# Nanobody mutants against Saprospira CcmA

A histidine sat amid the strands that formed the binding site on CcmA, a Saprospira membrane protein involved in cell shape determination. In the starting model, all three CDR loops of a nanobody reached this one residue. The structures and binding outcomes below came from computation, and no experiment backed them.

Target sequence: MFSNKNKERAARTAAVSHNSLVRDAIVKGNVQSVIDIRVDGRIEGDLRCKAKVVLGQTAVIKGNIHCQNAIIEGKVLGNVYCQQLLDVRKSAKIQGDLETTKLAVEDGAQMNGACKMNLQHGPQSKK

Starting nanobody: DVQLQASGGGSVQAGGSLRLSCVASQNISSIIDLGWYRQVPGSQRERVALIFFDDTNYAGSVEGRFTISRDNAKNSIYLQMNNLKPEDSAVYYCRAVDSGEYWGQGTQVTVSS

Predicted structure:
Amino acid sequence: MFSNKNKERAARTAAVSHNSLVRDAIVKGNVQSVIDIRVDGRIEGDLRCKAKVVLGQTAVIKGNIHCQNAIIEGKVLGNVYCQQLLDVRKSAKIQGDLETTKLAVEDGAQMNGACKMNLQHGPQSKK
Amino acid sequence: DVQLQASGGGSVQAGGSLRLSCVASQNISSIIDLGWYRQVPGSQRERVALIFFDDTNYAGSVEGRFTISRDNAKNSIYLQMNNLKPEDSAVYYCRAVDSGEYWGQGTQVTVSS
């Protein structure tokens, strides 16, 4: 009987790849990622992500966020430019303007700024 | 700060084509959010086409007819507009988002039926 540990280890190393800024990390400057990124630390600058941004409850962004999708549980002092889904959770505090195609806001979230909703429609049967 | 100069608008008949140009005052090769917007008087400015990193996206009303592109060597972004319709008549604005949000001055497109 071969160990499940070997299968789990191989699956873990192949399954998920993302960038991470752990709690207590501080970046002064811009952060750019072409894959998903989770932030639990502090960024003083812009966060530019081609994929999904996840801001944990301890995250602080002082600058703008550019992303495809976002889940925000932390604090943002700046604007959020999201291409598809911006999901603002109950612990989030956002001071700035929001731009997205879809917006989800959990009860308890704090947002102060304007919200611009982009219409992004493709035909169901594109050629 | 990025300064944007839009041009290429004009009057055409329905079915015609136009190519809009937007020249930036500085190198745009590091800018990942570039787009074209349009506005009809009395309405909100709407996004028409977007470059986000290496991906392009279009409003449904223009998909298949419009093509956004960039030329980093010329610090320019373009909007090729084919098969134009009267409802495409608007002022077209280019936008770049870097440390701030920067807009061109706009160029009028008028499509007559």
């Amino acid at each position: 009987m071969f160990s499940n540990k070997n299968k789990e280890r191989a699956a873990r190393t192949a399954a998920v790849s993302h960038n991470s800024l752990v709690r207590d990390a501080i970046v002064k400057g811009n952060v750019q990622s072409v894959i998903d990124i989770r932030v639990d630390g502090r960024i003083e600058g812009d966060l530019r992500c081609k994929a999904k941004v996840v801001l944990g409850q301890t995250a602080v962004i002082k600058g703008n966020i550019h992303c495809q999708n976002a889940i925000i549980e932390g604090k943002v002092l700046g604007n959020v430019y999201c291409q598809q889904l911006l999901d603002v959770r109950k612990s989030a505090k956002i001071q700035g303007d929001l731009e997205t195609t879809k917006l989800a806001v959990e009860d308890g979230a704090q947002m102060n700024g304007a919200c611009k909703m982009n219409l992004q429609h493709g035909p169901q049967s594109k050629k | 700060d990025v300064q944007l100069q839009a041009s290429g608008g004009g009057s055409v008949q329905a079915g015609g084509s136009l190519r809009l140009s937007c020249v930036a005052s500085q190198n745009i090769s590091s800018i990942i959010d570039l787009g074209w917007y349009r506005q009809v008087p009395g309405s909100q400015r709407e996004r028409v086409a977007l470059i986000f990193f290496d991906d392009t996206n279009y409003a449904g009303s223009v998909e298949g007819r419009f093509t956004i592109s960039r030329d980093n060597a010329k610090n320019s972004i373009y909007l090729q507009m084919n098969n134009l319709k009267p409802e495409d008549s608007a002022v077209y604005y280019c936008r770049a988002v870097d440390s701030g949000e920067y807009w061109g001055q706009g160029t009028q497109v008028t499509v007559s039926s």

Numbering is sequential along each chain and follows no antibody scheme. Each mutant was made from the baseline, the best design up to that point, and compared with it. Mutations came in pairs, so neither could be judged alone. Mutated residues are always the nanobody's, and the residues they contact are the target's.

## 1. Asn57Tyr + Tyr58Thr

In CDR2, Asn57 had no steady contact and Tyr58 only grazed target His121. Once these mutations were introduced, the nanobody became a tighter predicted binder, and this mutant became the baseline. Tyr57 packed on His121 and Gln124, Thr58 formed a backbone-to-backbone hydrogen bond with Gly122, and nanobody Arg47 bonded to His121. Engaging this nearly unused stretch probably explained the gain.

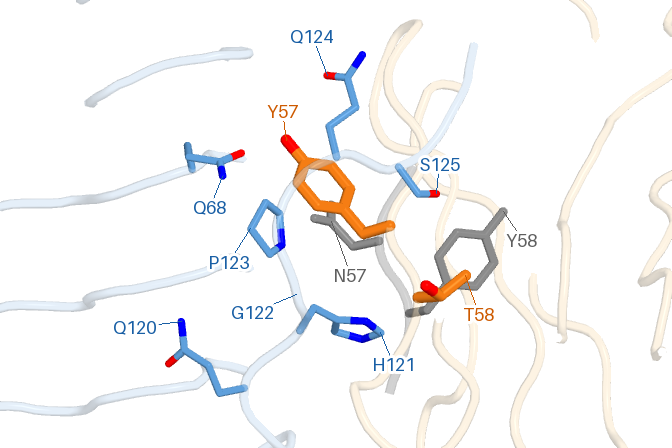
Asn57Tyr + Tyr58Thr near target Gln120 to Ser125, with old side chains gray, new ones orange and target residues blue. The close-ups each come from a single predicted structure, whose polar contacts are dashed; some don't hold up in repeat predictions, and the text doesn't count them.

## 2. Asp54Gly + Ser99Thr

Asp54 formed a salt bridge with target Lys50, and Ser99 in CDR3 made a backbone hydrogen bond with Asn64. The predicted outcome was a loss of binding. Thr99 kept its bond, but Gly54 merely brushed Lys127, which suggested that the missing negative charge beside Lys50 was the cost.

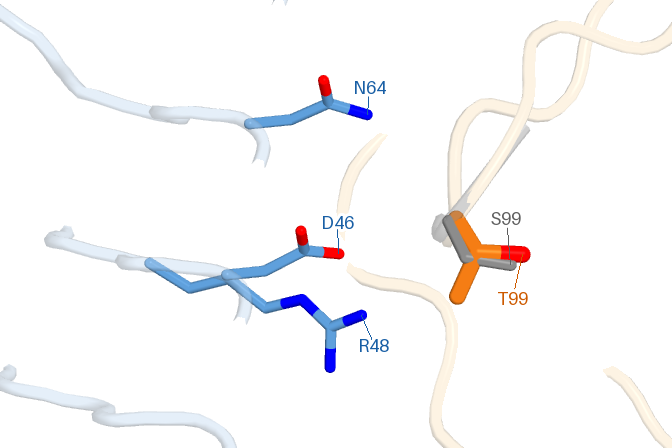
Ser99Thr with target Asp46, Arg48 and Asn64.

## 3. Ile32Val + Thr58Tyr

Ile32 in CDR1 packed on target His66, and Thr58 paired with the Gly122 backbone. In silico, these mutations lowered affinity. The shorter Val32 rested on Arg48 instead, while the restored Tyr58 lay against Gln124 without the backbone bond. Either change could have been responsible.

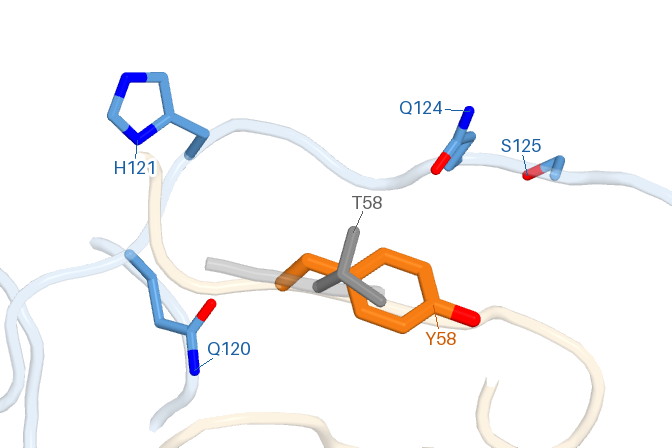
Thr58Tyr with target Gln120, His121, Gln124 and Ser125.

## 4. Ser30Gly + Arg95Tyr

Ser30 had no lasting contact, whereas Arg95 formed a salt bridge with target Glu99. The change hurt predicted binding severely, and the mutant could not be placed reliably on the target. Tyrosine could not supply the charge that matched Glu99, although glycine might also have loosened CDR1.

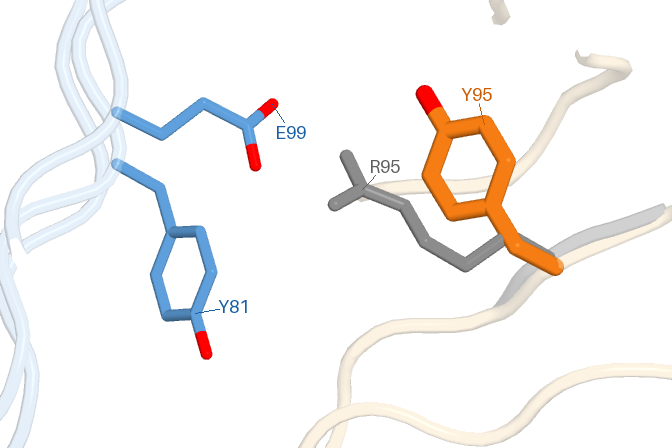
Arg95Tyr laid onto the baseline pose, with target Tyr81 and Glu99.

## 5. Phe53Trp + Asp55Gln

Phe53 covered target Gln32, Val34, Arg48, Cys49 and Lys50, while Asp55 paired with the Lys50 charge and touched Gln124. With these mutations, the nanobody became a weaker binder in the model. Trp53 kept most of the packing but lost Arg48, and Gln55 traded the salt bridge for a hydrogen bond to Gln68. The larger ring apparently added nothing to offset the lost charge.

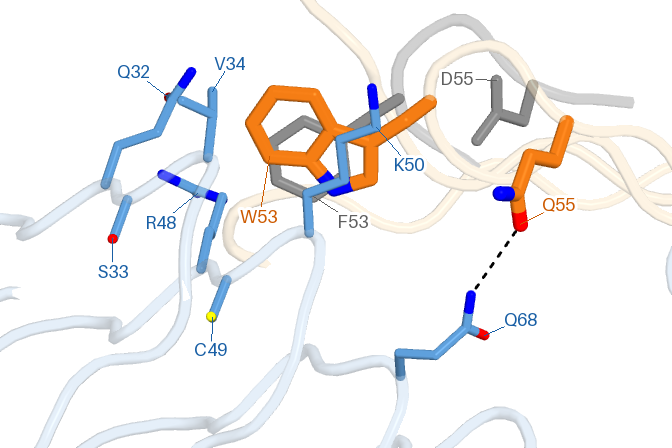
Phe53Trp + Asp55Gln with target Gln32, Val34, Arg48, Lys50 and Gln68.

## 6. Ile32Gln + Glu101Lys

Ile32 leaned on target His66, and Glu101 sat near the like charge of target Glu99. The computed outcome was a loss of binding. Lys101 packed on Tyr81 and bridged to Glu99, although nanobody Arg47 lost its own bridge there. The new Gln32 left His66 to hydrogen-bond with target Gln32, and that lost packing may have outweighed the better charge match.

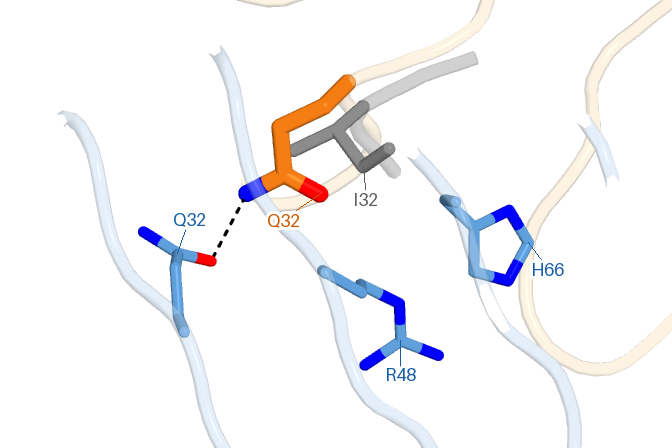
Ile32Gln with target Gln32, Arg48 and His66.

## 7. Phe52Tyr + Asp55Asn

Phe52 packed on target Lys50, His66, Cys67 and Gln83, and Asp55 bridged to Lys50. In silico, the pair reduced affinity. Tyr52 kept the packing and added hydrogen bonds to the backbone of Cys49, His66 and Cys67, but Asn55 hardly reached Lys50. Neutralizing position 55 again looked costly, though burying a hydroxyl might also have carried a penalty.

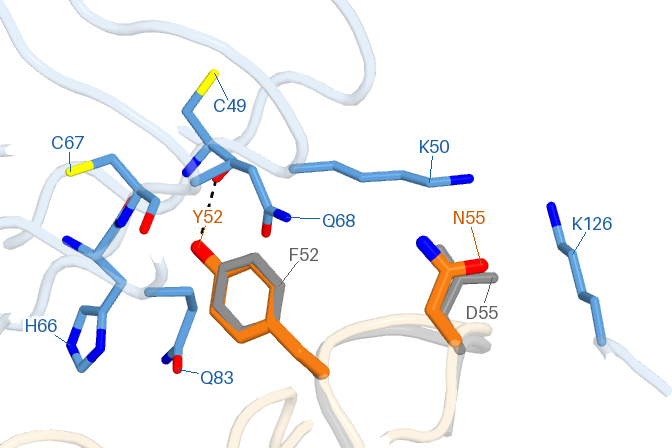
Phe52Tyr + Asp55Asn with target Cys49, Lys50, His66, Cys67 and Gln83.

## 8. Phe53Pro + Ser99Lys

Phe53 lay on the target patch around Cys49, and Ser99 bonded to Asn64. The change badly hurt predicted binding, leaving no dependable model of the complex. Proline removed a broad ring and restricted the backbone, while lysine may have brought positive charge too close to target Arg48.

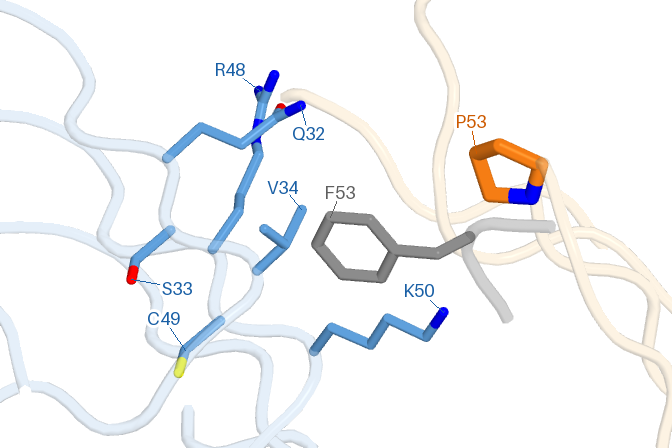
Phe53Pro laid onto the baseline pose, with target Gln32 to Val34 and Arg48 to Lys50.

## 9. Phe52Leu + Thr56Asn

Phe52 sat between target Lys50 and Gln83, while Thr56 skimmed Gln124 to Lys126. Once mutated, the nanobody became a far weaker predicted binder, with an uncertain placement. Given how little Thr56 touched, losing the flat aromatic face at 52 seemed the likelier cause.

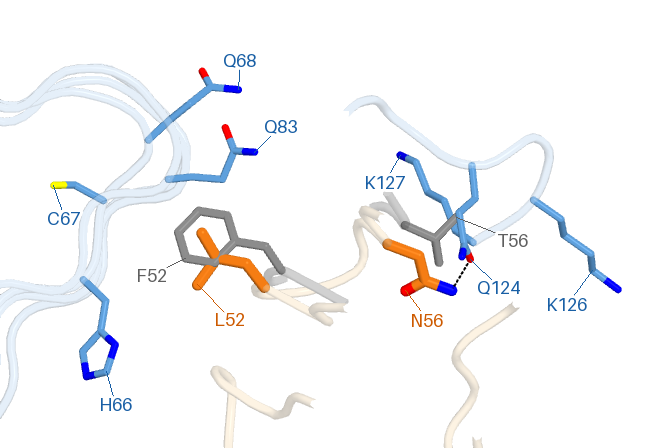
Phe52Leu + Thr56Asn with target His66, Cys67, Gln83, Gln124 and Lys126.

## 10. Ala59Leu + Glu101Arg

Ala59 scarcely touched target His121, and Glu101 still faced target Glu99. The predicted outcome was a gain in binding, and this mutant became the baseline. Leu59 packed on Leu119 and His121. Arg101 packed and hydrogen-bonded on Tyr81 and bridged to both Asp97 and Glu99, while nanobody Arg47 lost its Glu99 bridge. Added hydrophobic contact and the charge reversal both plausibly helped, with arginine reaching an aspartate that lysine had not.

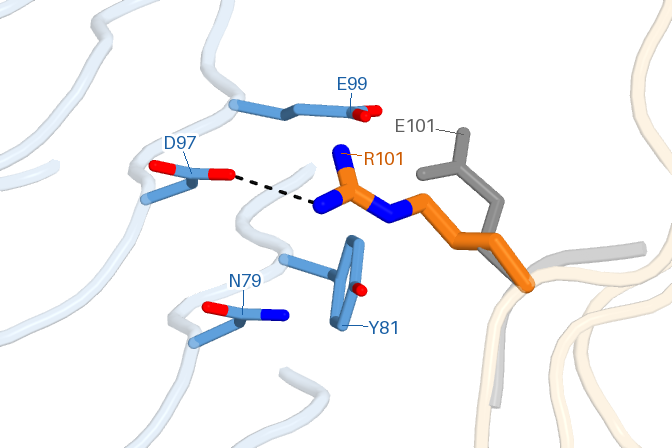
Glu101Arg with target Asn79, Tyr81, Asp97 and Glu99.

## 11. Asp33Ser + Tyr57Ile

Asp33 lightly touched target His66, Tyr81 and Gln83, and Tyr57 now rested on Gly122 and Pro123. In silico, these mutations lowered affinity. Ser33 only grazed His66, Ile57 shifted to Gln83, His121 and Gln124, and nanobody Arg47 lost hold of His121. Despite new backbone bonds further along the target, this stretch seemed less well seated without the ring.

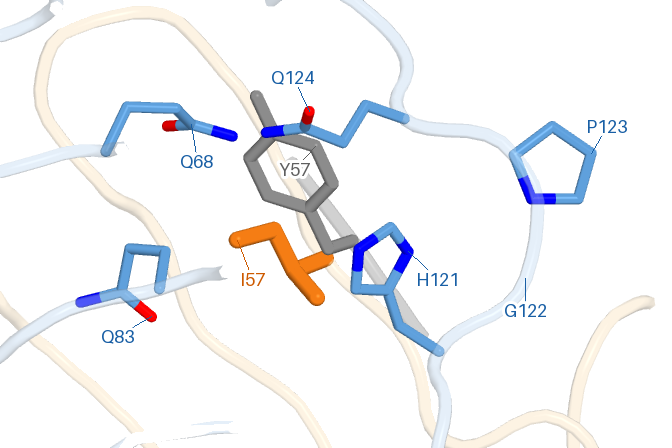
Tyr57Ile with target Gln83 and His121 to Gln124.

## 12. Phe53Leu + Leu59Gly

Phe53 packed on target Gln32 and Arg48 to Lys50, and Leu59 on Leu119 and His121. The change hurt modelled binding greatly, and no trustworthy pose emerged. Shrinking both side chains probably weakened two separate hydrophobic contacts at once.

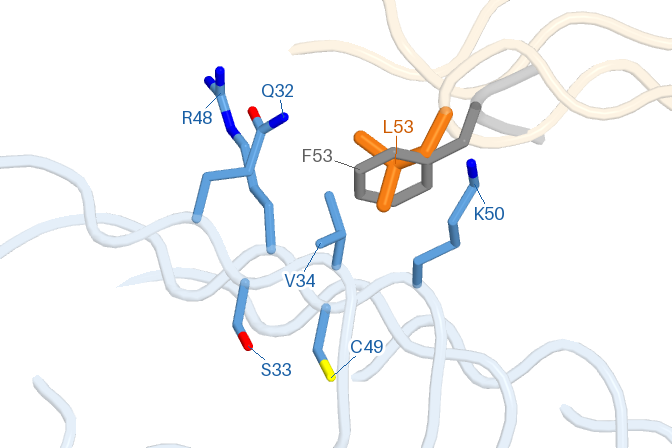
Phe53Leu with target Gln32 to Val34 and Arg48 to Lys50.

## 13. Asp54Ala + Ser99Leu

Asp54 paired with target Lys50, and Ser99 bonded through the backbone with Asn64. With these mutations, the nanobody became a much weaker predicted binder. Ala54 had no steady partner and Leu99 only brushed Asn64. Mutant 2 had kept the Asn64 bond and suffered less, hinting that both interactions mattered.

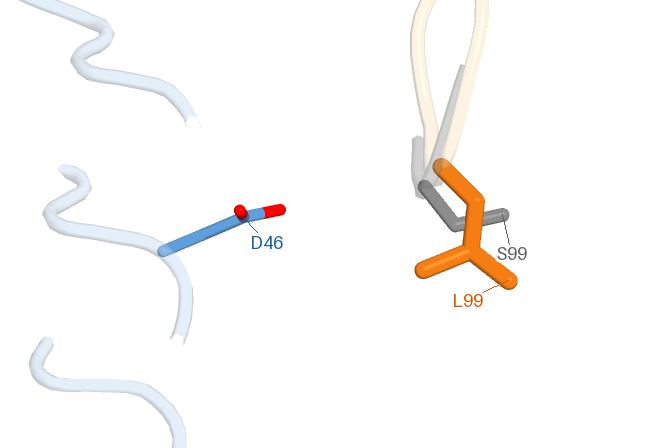
Ser99Leu with target Asp46.

## 14. Ile32Thr + Tyr57Gln

Ile32 packed on target Arg48 and His66, and Tyr57 on Gly122 and Pro123. The computed outcome was a loss of binding. Thr32 hydrogen-bonded to Arg48 but left His66, Gln57 moved to His121 and Gln124, and nanobody Arg45, Arg47 and Thr56 lost hydrogen bonds. Polar side chains appeared to be poor substitutes for the original packing.

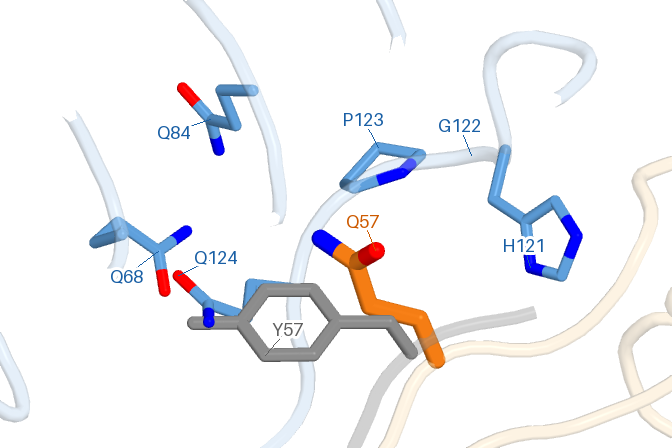
Tyr57Gln with target Gln68 and His121 to Gln124.

## 15. Ile32Val + Phe52Arg

Ile32 and Phe52 both packed on target His66, with Phe52 also against Lys50. In silico, the pair lowered affinity sharply, and the complex could not be modelled with confidence. Valine had appeared in a milder loss in mutant 3, so suspicion fell on arginine, which replaced a ring with a positive charge beside Lys50.

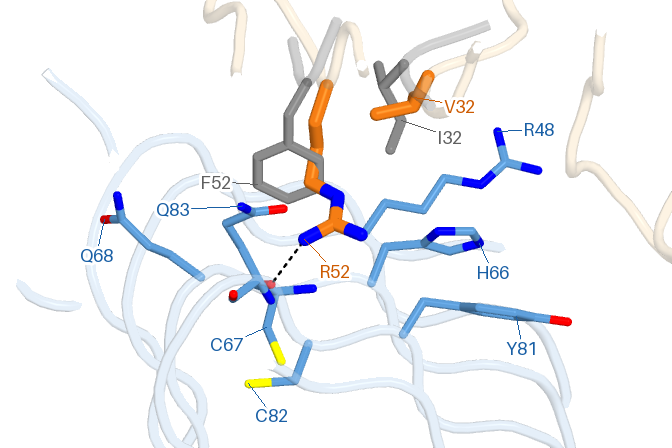
Ile32Val + Phe52Arg with target Arg48, His66, Cys67, Tyr81 and Gln83.

## 16. Tyr57Val + Val97Ile

Tyr57 lay on target Gly122 and Pro123, and Val97 on His66 and Tyr81. The change was predicted to hurt binding heavily. Ile97 kept the same partners, but Val57 packed only on His121, and nanobody Thr56 lost its hydrogen bonds to Gln124. Valine was probably too small to support this stretch, though crowding at 97 remained possible.

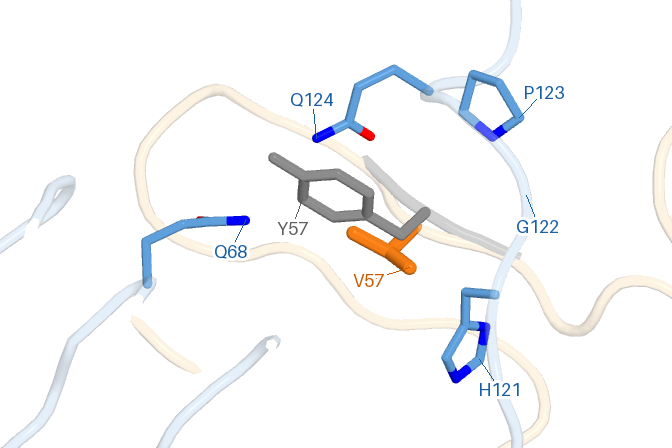
Tyr57Val with target Gln68 and His121 to Gln124.

## 17. Asp33Asn + Thr56Ala

Asp33 was in weak contact with target His66, Tyr81 and Gln83, while Thr56 packed on Gln124 and bonded to it through both backbone and side chain. Once these mutations were introduced, the nanobody became a tighter predicted binder, and this mutant became the baseline. Asn33 packed on and hydrogen-bonded to His66, and nanobody Tyr57 regained His121. Ala56 kept the backbone bond and packing, suggesting that the hydroxyl was dispensable and the neutral amide suited His66.

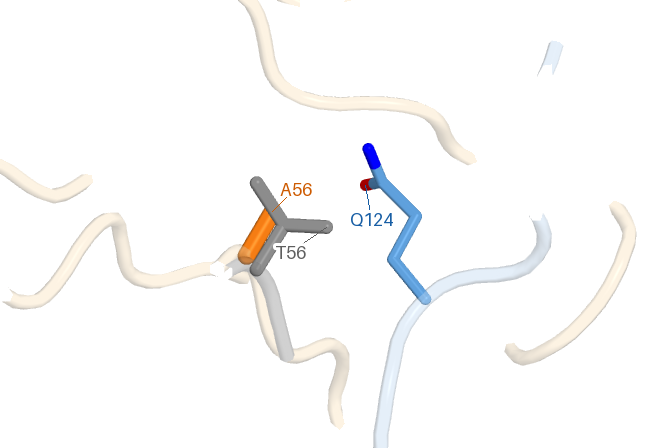
Thr56Ala with target Gln124.

## 18. Phe52Ile + Val97Gln

Phe52 packed on target Lys50, His66, Cys67 and Gln83, and Val97 on His66 and Tyr81. The predicted outcome was a large loss of binding, with no reliable pose. Removing one ring and making the other position polar probably undermined the packing around His66.

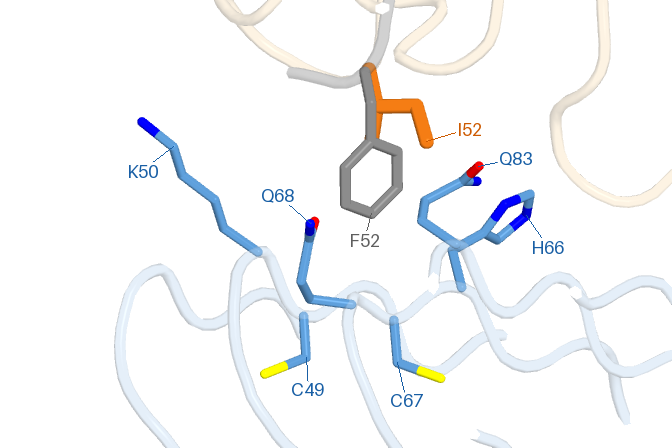
Phe52Ile laid onto the baseline pose, with target Lys50, His66, Cys67 and Gln83.

## 19. Ser30Asn + Thr58Pro

Ser30 grazed target Arg48, while Thr58 paired with the Gly122 backbone and packed on Gln124. In silico, these mutations lowered affinity markedly. Asn30 stayed peripheral, but Pro58 lost the Gly122 bond, and nanobody Asn33, Arg47 and Ala56 also lost hydrogen bonds. Proline has no backbone NH and probably disrupted the pairing between the chains.

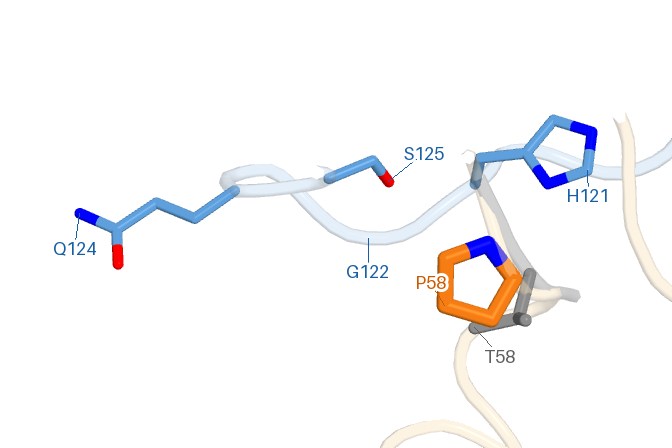
Thr58Pro with target His121, Gly122, Gln124 and Ser125.

## The best design and what CcmA wanted

Mutant 17 was the best design, with a confidently modelled interface and far better predicted binding than the start. It carried Asp33Asn + Thr56Ala + Asn57Tyr + Tyr58Thr + Ala59Leu + Glu101Arg.

Final nanobody: DVQLQASGGGSVQAGGSLRLSCVASQNISSIINLGWYRQVPGSQRERVALIFFDDAYTLGSVEGRFTISRDNAKNSIYLQMNNLKPEDSAVYYCRAVDSGRYWGQGTQVTVSS

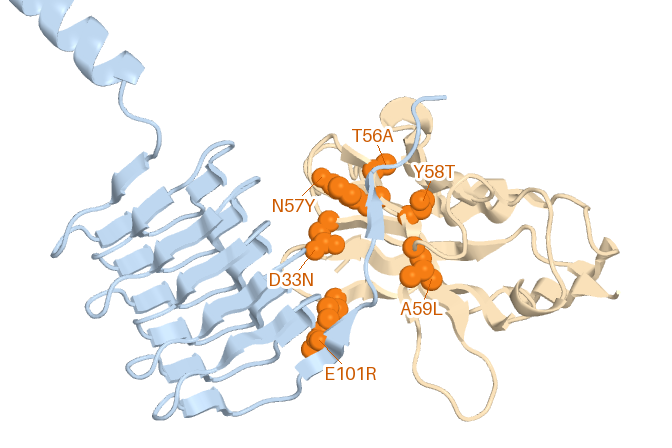
The final complex, with the target pale blue, the nanobody pale orange and side chains that differ from the start as orange spheres.

The predictions favored phenylalanine at nanobody positions 52 and 53, covering the target from Arg48 and Lys50 across to His66 and Gln83. Around His66, they favored hydrophobic Ile32 and Val97 together with the amide of Asn33.

They also favored matched charges, with nanobody Asp54 and Asp55 facing target Lys50, and nanobody Arg95 and Arg101 facing the acidic patch of target Asp97 and Glu99. Along target Leu119 to Gln124, the preferred nanobody had backbone pairing through Ala56 and Thr58, an aromatic ring at 57 and leucine at 59. A small serine at 99 kept the backbone bond to target Asn64.

The mutations to avoid, judged from paired changes, were non-aromatic residues at 52, 53 or 57, loss of charge at 54, 55 or 95, smaller or polar residues at 32, bulky ones at 99, and proline at 58.